# Nanobody substitutions against a Phytomonas protein phosphatase

The starting design is a 125-residue nanobody that sits against a largely helical surface of its target, a protein-serine/threonine phosphatase from an unclassified Phytomonas. The target sequence may represent just one domain of the protein.

Starting design: QVQLQESGGGLVQAGGSLRLSCAASGRTRRLIFVGWFRKAPGKEREFVAAINLPLDIIYYADSVKGRFAFSRDNAKNTVYLQMNSLKPEDTAVYYCVAAKAFTPNLPLPEKYDYWGQGTQVTVSS

Target: MRNLLDAELDATNTAHRMRPHPPVTSVLDNQLFIGGLPDNEALQILRKEGVKHIINCCAQEYLTDPLIAEEFHAHNLECYDTADYFILHHDYEPFAKLLMNILQKQEKVFVHCIGGINRSVTLCCTFLMEMLQISPVAAVKKLRKNGRMYILDNVSFRHQLVDFYFQVVLPRINEEEVLHRA

Here is the predicted structure of the unmutated complex.
């Protein structure tokens, strides 16, 4: 799984290294948006789509602008983008609970870090893997289908996604395989 | 693949309490949601409560918040609905429901793959 995910990401990342991302990337039928620090173009898209919440995954580096925090319901996470940070251990559970509470109200949310490459992508891909019961490669493909091509250049975060899949997601899927002989 | 069996319904006076049980069997590990809907005569099926199993978060319809309490016993593969301060408008057939697929739109009955046969709750005034 790690080699397959690395091969998928390394080939596409090489081809798209210098290409700009779209201002936001939409998933979950336009309910969840992913990106980097929002510029004016991103904010205009968020307003047009009726996004009500912002989850800032880099709050210790860049606090949400007070005017943006007055316009949107701002939620702050202090996530680090380094090789030795265990983002899923530290941040995923509170992130996932917050995200699910927003989504069940039929409200839309923007999840961002600095570049929209590692922290926000890792947390959102983990949520997609757990809720949709899909592989890390399948979660990455959902983001790429909507234009976010250069992602997950933090190899430690890739490995954390794979570990979460085998420890949490795959055992739920394997119940069906174990019972297929019955 | 999943069977749901409700119990605990009955007749009760307004202000009274009942506890519904739903025992799940079969291929239950892949379930994302387990919960309760109700159907009153002349009304559409109404969401009551559900749990997101991976996140262990319980959601209630506004009409039952503070009066109903959802719980589960994972060892028995059973969920419960404690219904307190019952009103005549709570009269309905209550269905245990389960879903394999994620949906943020919990009140949509078509998002639930498995339905029990239902148990009647009647609240007299």
């Amino acid at each position: 799984m790690r080699n397959l995910l690395d091969a998928e990401l390394d080939a596409t990342n090489t081809a798209h290294r210098m290409r700009p991302h779209p201002p936001v990337t939409s998933v979950l039928d336009n309910q969840l948006f992913i990106g980097g620090l929002p510029d004016n173009e991103a904010l205009q898209i968020l307003r047009k789509e009726g996004v009500k919440h912002i989850i800032n995954c880099c709050a210790q580096e860049y606090l949400t602008d007070p005017l943006i925090a007055e316009e949107f319901h701002a939620h702050n996470l202090e996530c680090y983008d380094t090789a030795d940070y265990f983002i899923l251990h530290h941040d995923y559970e509170p992130f996932a609970k917050l995200l699910m509470n927003i989504l069940q109200k039929q409200e839309k949310v923007f999840v961002h870090c600095i570049g929209g490459i590692n922290r926000s992508v890792t947390l959102c891909c983990t949520f997609l893997m757990e809720m949709l019961q899909i592989s890390p490669v399948a979660a990455v493909k959902k983001l790429r289908k909507n234009g976010r091509m250069y992602i997950l250049d933090n190899v430690s975060f890739r490995h954390q996604l794979v570990d979460f899949y085998f420890q949490v997601v795959l055992p739920r899927i394997n119940e069906e395989e174990v019972l297929h002989r019955a | 693949q999943v069977q749901l069996q409700e119990s605990g319904g009955g007749l009760v006076q307004a202000g009274g309490s009942l506890r519904l049980s739903c025992a799940a069997s079969g291929r239950t590990r892949r379930l994302i949601f387990v919960g309760w809907f109700r159907k009153a005569p002349g009304k559409e099926r109404e969401f009551v409560a559900a749990i997101n199993l991976p996140l262990d978060i319980i959601y209630y319809a506004d009409s039952v918040k503070g009066r109903f309490a959802f719980s589960r016993d994972n060892a028995k593969n059973t969920v419960y609905l404690q219904m307190n301060s019952l009103k005549p408008e709570d009269t309905a057939v209550y269905y245990c429901v389960a879903a394999k697929a994620f949906t943020p739109n919990l009140p949509l009955p078509e998002k639930y793959d498995y339905w029990g046969q239902g148990t009647q709750v009647t609240v007299s005034s």

Residues are numbered sequentially along each chain, rather than by an antibody convention. All structures and binding outcomes here are computed, not measured.

In the binder's CDR1, T28 and R29 make backbone hydrogen bonds to target E175, while R30 and I32 meet target Q133. Binder F33, the CDR2 residues P54, L55 and Y59, and F102 of CDR3 gather around a nonpolar patch that includes target M100 and M131. Farther along CDR3, P104 and N105 lie against target Q106.

Each design is compared with the baseline, the best design so far, which is initially the starting sequence.

## 1. P54A

What happens when P54 in the binder's CDR2 becomes alanine?

Predicted affinity falls. The proline rests against target E130, M131 and R172, whereas the alanine design cannot be placed reliably on the target. Alanine offers less surface and frees a backbone that proline restrains, so both packing and loop shape may suffer. The baseline keeps P54.

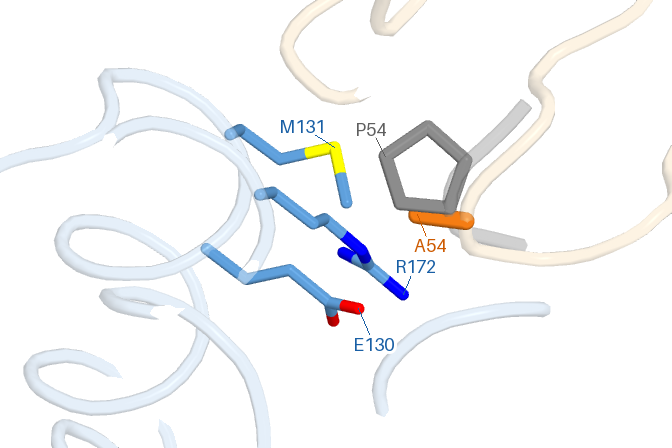
P54A beside target E130, M131 and R172, with the old side chain in gray, the new one in orange and the target's residues in blue. Each close-up shows one of several predicted models, with close polar atoms joined by dashes; the text counts only contacts that most of the models share.

## 2. R27Y

How does the binder fare with tyrosine in place of R27 in CDR1?

R27Y is expected to reduce affinity. The arginine only grazes target E175 and E176, and the tyrosine is similarly peripheral, brushing N174 and E175. Binder R29 loses its backbone hydrogen bond to target E175, although binder T103 gains one to target Q104. Removing a positive charge near the glutamates may contribute to the decline, and R27 stays.

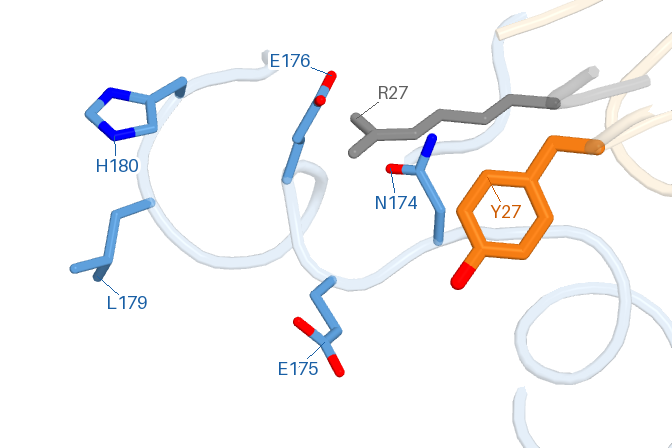
R27Y near target N174, E175 and E176.

## 3. N105L

What is the effect of replacing the binder's N105, in CDR3, with leucine?

Predicted affinity drops sharply. The asparagine lies against Q106 in a target loop, and with leucine no dependable binding mode emerges. Leucine is close in size but lacks the polar amide, which may suit the neighboring glutamine or help shape CDR3. The substitution is discarded.

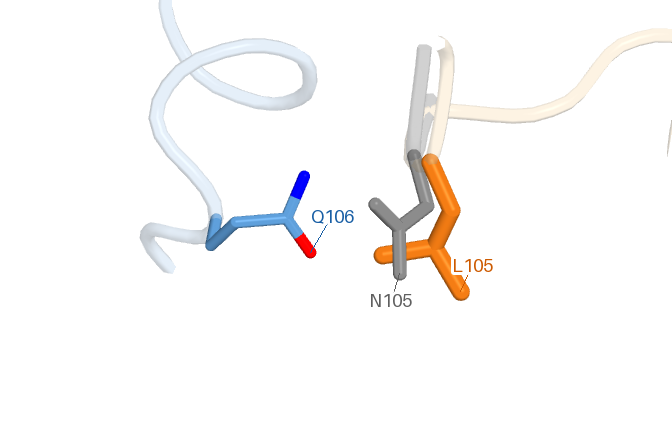
N105L next to target Q106.

## 4. T28N

What follows from exchanging T28 in the binder's CDR1 for asparagine?

This substitution is expected to reduce affinity greatly. The threonine hydrogen-bonds to target E175 through its backbone, and the asparagine design has no convincing placement. Any residue here has a backbone, so the contact alone does not explain the result. Threonine's branched side chain may hold the loop in position, and the baseline retains it.

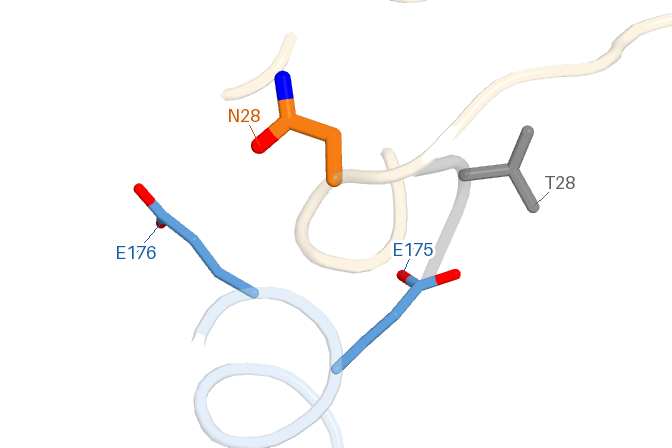
T28N near target E175 and E176, with the variant laid onto the earlier design's pose.

## 5. L55F

How does phenylalanine compare with L55 in the binder's CDR2?

Predicted affinity falls with L55F. Leucine nestles against target A96, M100 and M131, and phenylalanine keeps these partners while also reaching K97. Binder N52 gains contact with target M100, and binder T103 a backbone hydrogen bond to target Q104.

However, binder R30 loses its side-chain hydrogen bond to target Q133 and its contact with I173, and binder P54 parts from target E130. The larger ring appears to fit at its neighbors' expense, so leucine remains.

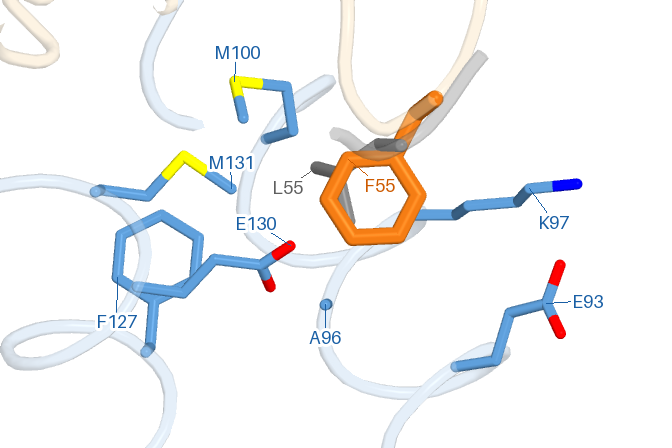
L55F among target A96, K97, M100 and M131.

## 6. R30K

What does lysine do in place of R30 in the binder's CDR1?

R30K is expected to cause a large loss of affinity. The arginine hydrogen-bonds to target Q133 through both backbone and side chain, and leans on target I173. With lysine, the binder's position becomes uncertain. Since the positive charge is preserved, arginine's reach and its flat, hydrogen-bonding guanidinium group are probably what matter. The baseline is unchanged.

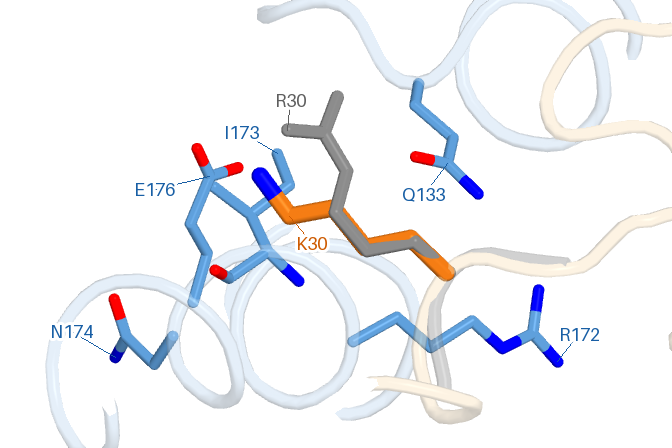
R30K near target Q133 and I173, with the variant superimposed on the earlier design's pose.

## 7. F102Y

What comes of adding a hydroxyl to the binder's F102, in CDR3, through F102Y?

Predicted affinity stays about the same. Phenylalanine sits among target M100, F127, M131 and L132. Tyrosine trades F127 for target L28, keeps the others and adds a backbone-to-backbone hydrogen bond with M131. Either aromatic ring seems to suit this nonpolar patch, and with no clear gain, F102 stays.

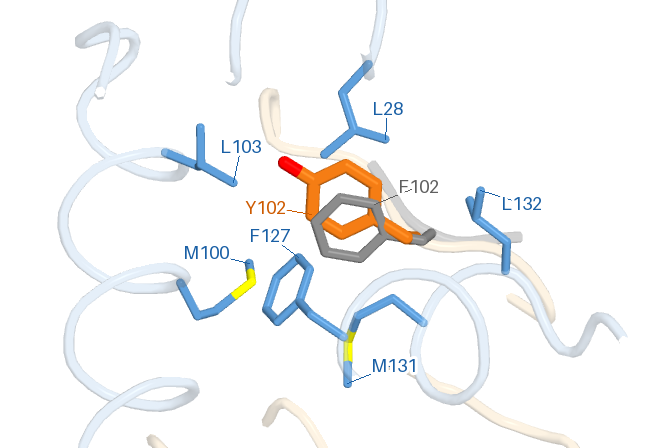
F102Y among target L28, M100, F127, M131 and L132.

## 8. P104S

How does the design respond when P104 in the binder's CDR3 becomes serine?

P104S is expected to enhance affinity. The proline touches target L103 and makes a backbone hydrogen bond to target Q106. Serine preserves both interactions and adds a hydrogen bond to Q31, on a target strand. Its small hydroxyl-bearing side chain can engage a polar partner as proline's ring cannot, which plausibly explains the gain. This design becomes the baseline.

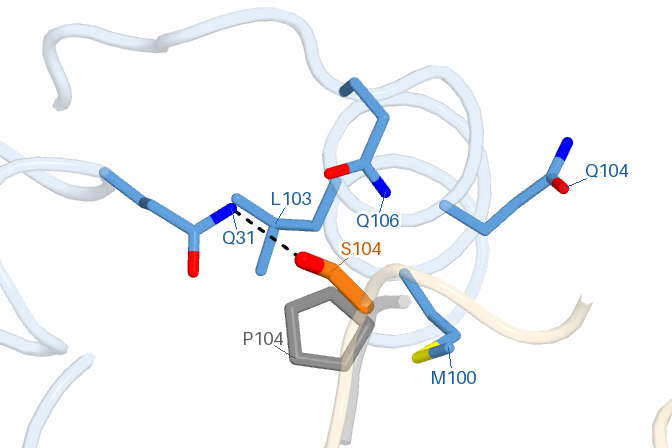
P104S beside target Q31, L103 and Q106.

## 9. L55H

With S104 in place, what does histidine do at the binder's position 55?

Predicted affinity is essentially unchanged. Where leucine meets target A96, M100 and M131, histidine hydrogen-bonds to E93 and E130 and rests against A96, K97 and E130. Binder R27, R29 and N52 gain contacts with target E177, R172 and M100, respectively, while binder P54 and N105 lose theirs with target E130 and Q106.

The new polar interactions seem roughly to offset the lost methionine packing. L55H is not carried forward.

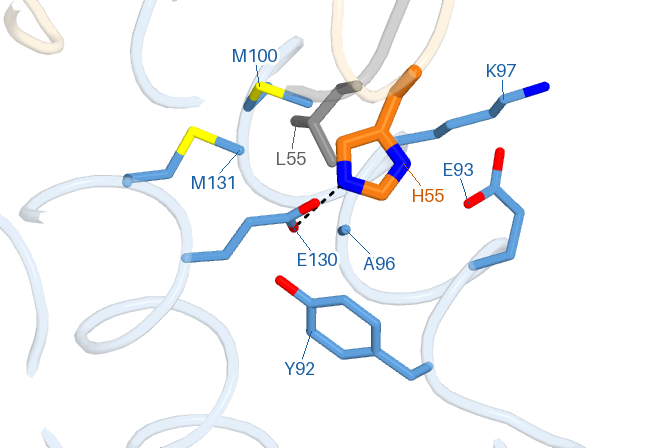
L55H among target E93, A96, K97, M100, E130 and M131.

## 10. P107A

What results from changing the binder's P107, in CDR3, to alanine?

Predicted affinity rises, although neither residue keeps steady contact with the target. Binder T103 gains a backbone hydrogen bond to target Q104, and binder F33 loses contact with target M100. Removing proline may let CDR3 settle differently, but the hydrogen bond is an incomplete explanation, since it also appears in designs 2 and 5, which fare worse. The baseline now carries P104S and P107A.

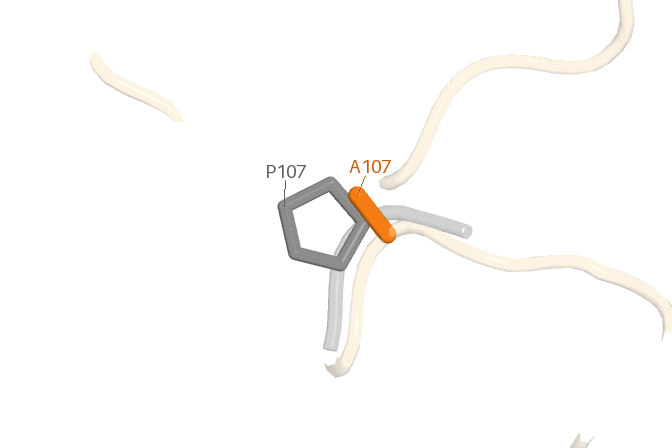
P107A, with no target residue close enough to be drawn.

## 11. L55H

How does L55H in CDR2 behave in a binder with both S104 and A107?

Affinity is again expected to hold roughly steady. Histidine gives up leucine's contacts with target M100 and M131, hydrogen-bonds to E93 and E130, and lies against those glutamates, A96 and K97. Binder R27 reaches target E177, and binder F33 and N52 meet target M100.

Meanwhile, binder Y59 loses its hydrogen bond to target N101, and binder F102 loses a contact that the baseline makes with target L28. The exchange looks balanced, and L55 is kept.

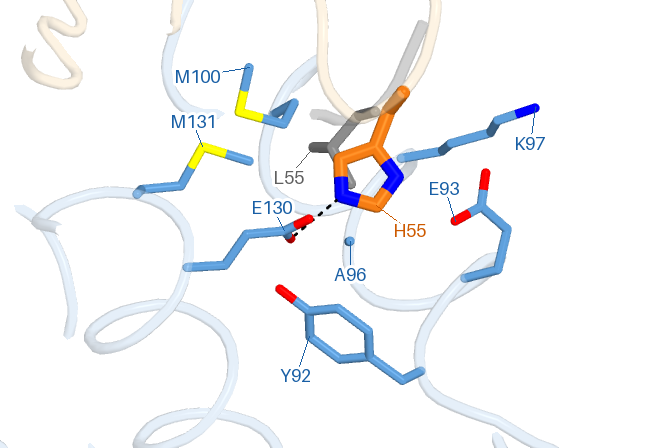
L55H near target E93, A96, K97, M100, E130 and M131.

## 12. A99Q

What is the outcome when glutamine replaces A99 in the binder's CDR3?

A99Q is expected to enhance affinity. Neither alanine nor glutamine touches the target consistently, so the effect is probably indirect. Binder F33 regains target M100 and binder F102 picks up target F127, while the backbone hydrogen bond from binder T103 to target Q104 disappears. The longer side chain may support the loops in a way that seats both aromatic rings better. A99Q joins P104S and P107A in the baseline.

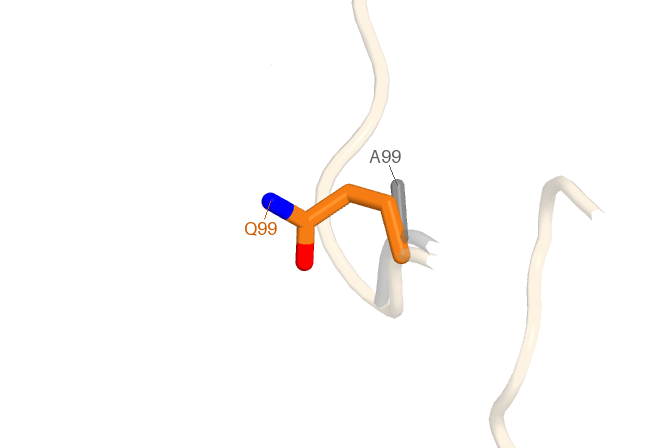
A99Q, with no target residue near enough to appear.

## 13. T28S

How does serine perform in place of T28 in the binder's CDR1?

Predicted affinity falls steeply. Threonine's backbone hydrogen-bonds to target E175, but the serine design finds no well-defined position on the target. Serine keeps the hydroxyl and lacks only a methyl group. Together with T28N, this suggests that polarity is insufficient and that threonine's branched shape supports the loop. T28 stays.

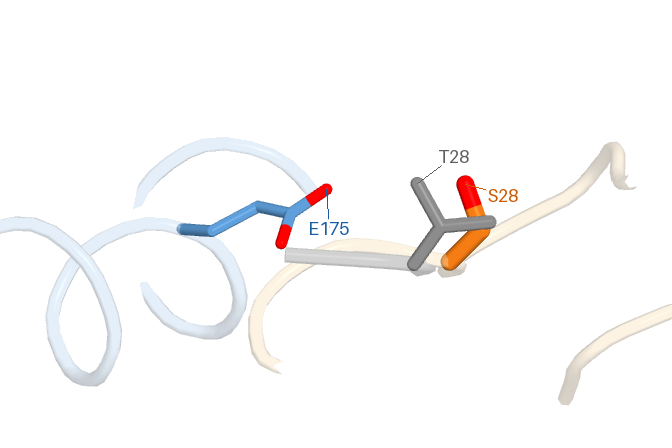
T28S beside target E175, with the variant overlaid on the earlier design's pose.

## 14. T103I

What happens when the binder's T103, in CDR3, becomes isoleucine?

T103I is expected to reduce affinity substantially. Threonine only skims target M100. Isoleucine makes a backbone hydrogen bond to target Q104, and binder K100 gains one to target Q133.

At the same time, binder F102 loses target F127 and L132, and binder S104 loses target L103. The bulkier, nonpolar side chain probably shifts CDR3, sacrificing packing that the new bonds cannot replace. The substitution is dropped.

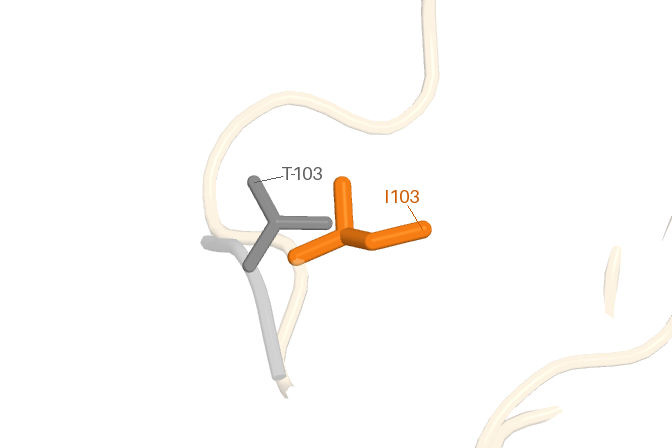
T103I, with no target residue within drawing range.

## 15. L55F

What does L55F in CDR2 do in the binder carrying Q99, S104 and A107?

Predicted affinity falls by a wide margin, a larger drop than in design 5. Phenylalanine again adds target K97 to leucine's partners A96, M100 and M131. Binder R27, R30 and F33 gain contacts with target E176, R172 and Q104, respectively.

Yet binder I32 parts from target Q133, binder F33 from target M100, and binder P54 from target E130. Both phenylalanine designs lose that last contact and disturb CDR1 at target Q133, suggesting that the ring crowds the interface. The baseline keeps L55.

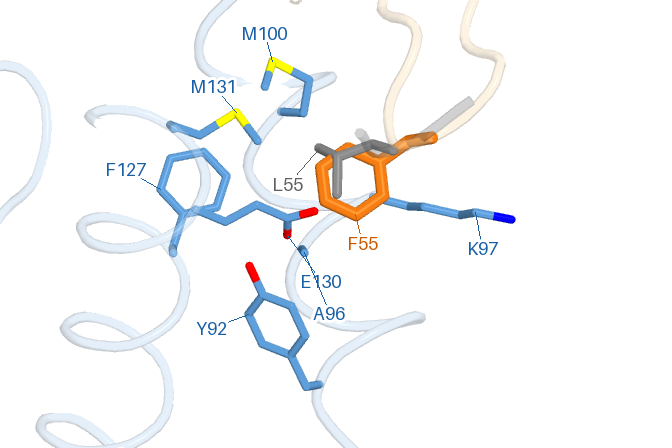
L55F against target A96, K97, M100 and M131.

## What the predictions favor

The best design overall is design 12, which combines A99Q, P104S and P107A, all in CDR3. Its modeled interface is confident, and its predicted affinity is far above that of the starting design.

Final design: QVQLQESGGGLVQAGGSLRLSCAASGRTRRLIFVGWFRKAPGKEREFVAAINLPLDIIYYADSVKGRFAFSRDNAKNTVYLQMNSLKPEDTAVYYCVAQKAFTSNLALPEKYDYWGQGTQVTVSS

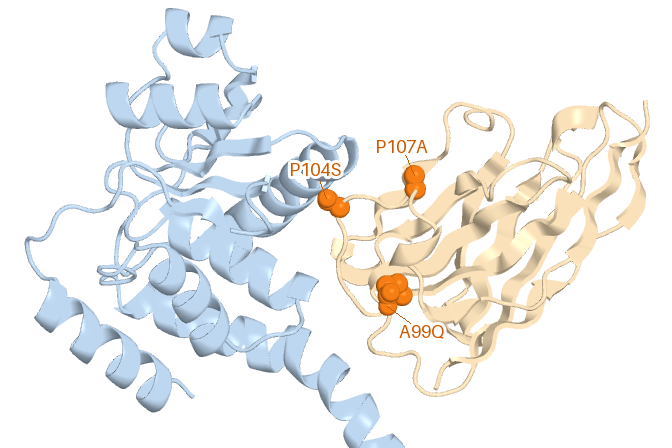
The whole final complex, with the target in pale blue, the binder in pale orange and the side chains that differ from the start as orange spheres.

The predictions favor a binder that covers the target's M100 and M131 patch with well-fitted side chains. Binder position 102 suits an aromatic ring, either phenylalanine or tyrosine, while F33 and Y59 also cover target M100. Position 54 favors proline over alanine. Position 55 suits leucine, accepts histidine with hydrogen bonds to the nearby glutamates, and does poorly with phenylalanine.

Along the target's Q133 and E175 edge, the models favor threonine at binder position 28 and arginine at 27 and 30. Even the conservative substitutions T28S and R30K are best avoided.

In CDR3, serine at binder position 104 supplies a hydrogen bond to target Q31, and its neighbors T103 and N105 are preferred to isoleucine and leucine. Glutamine at 99 and alanine at 107 appear to help indirectly, through loop shape. Across these designs, the predictions favor preserving the existing packing over gaining contacts that displace it.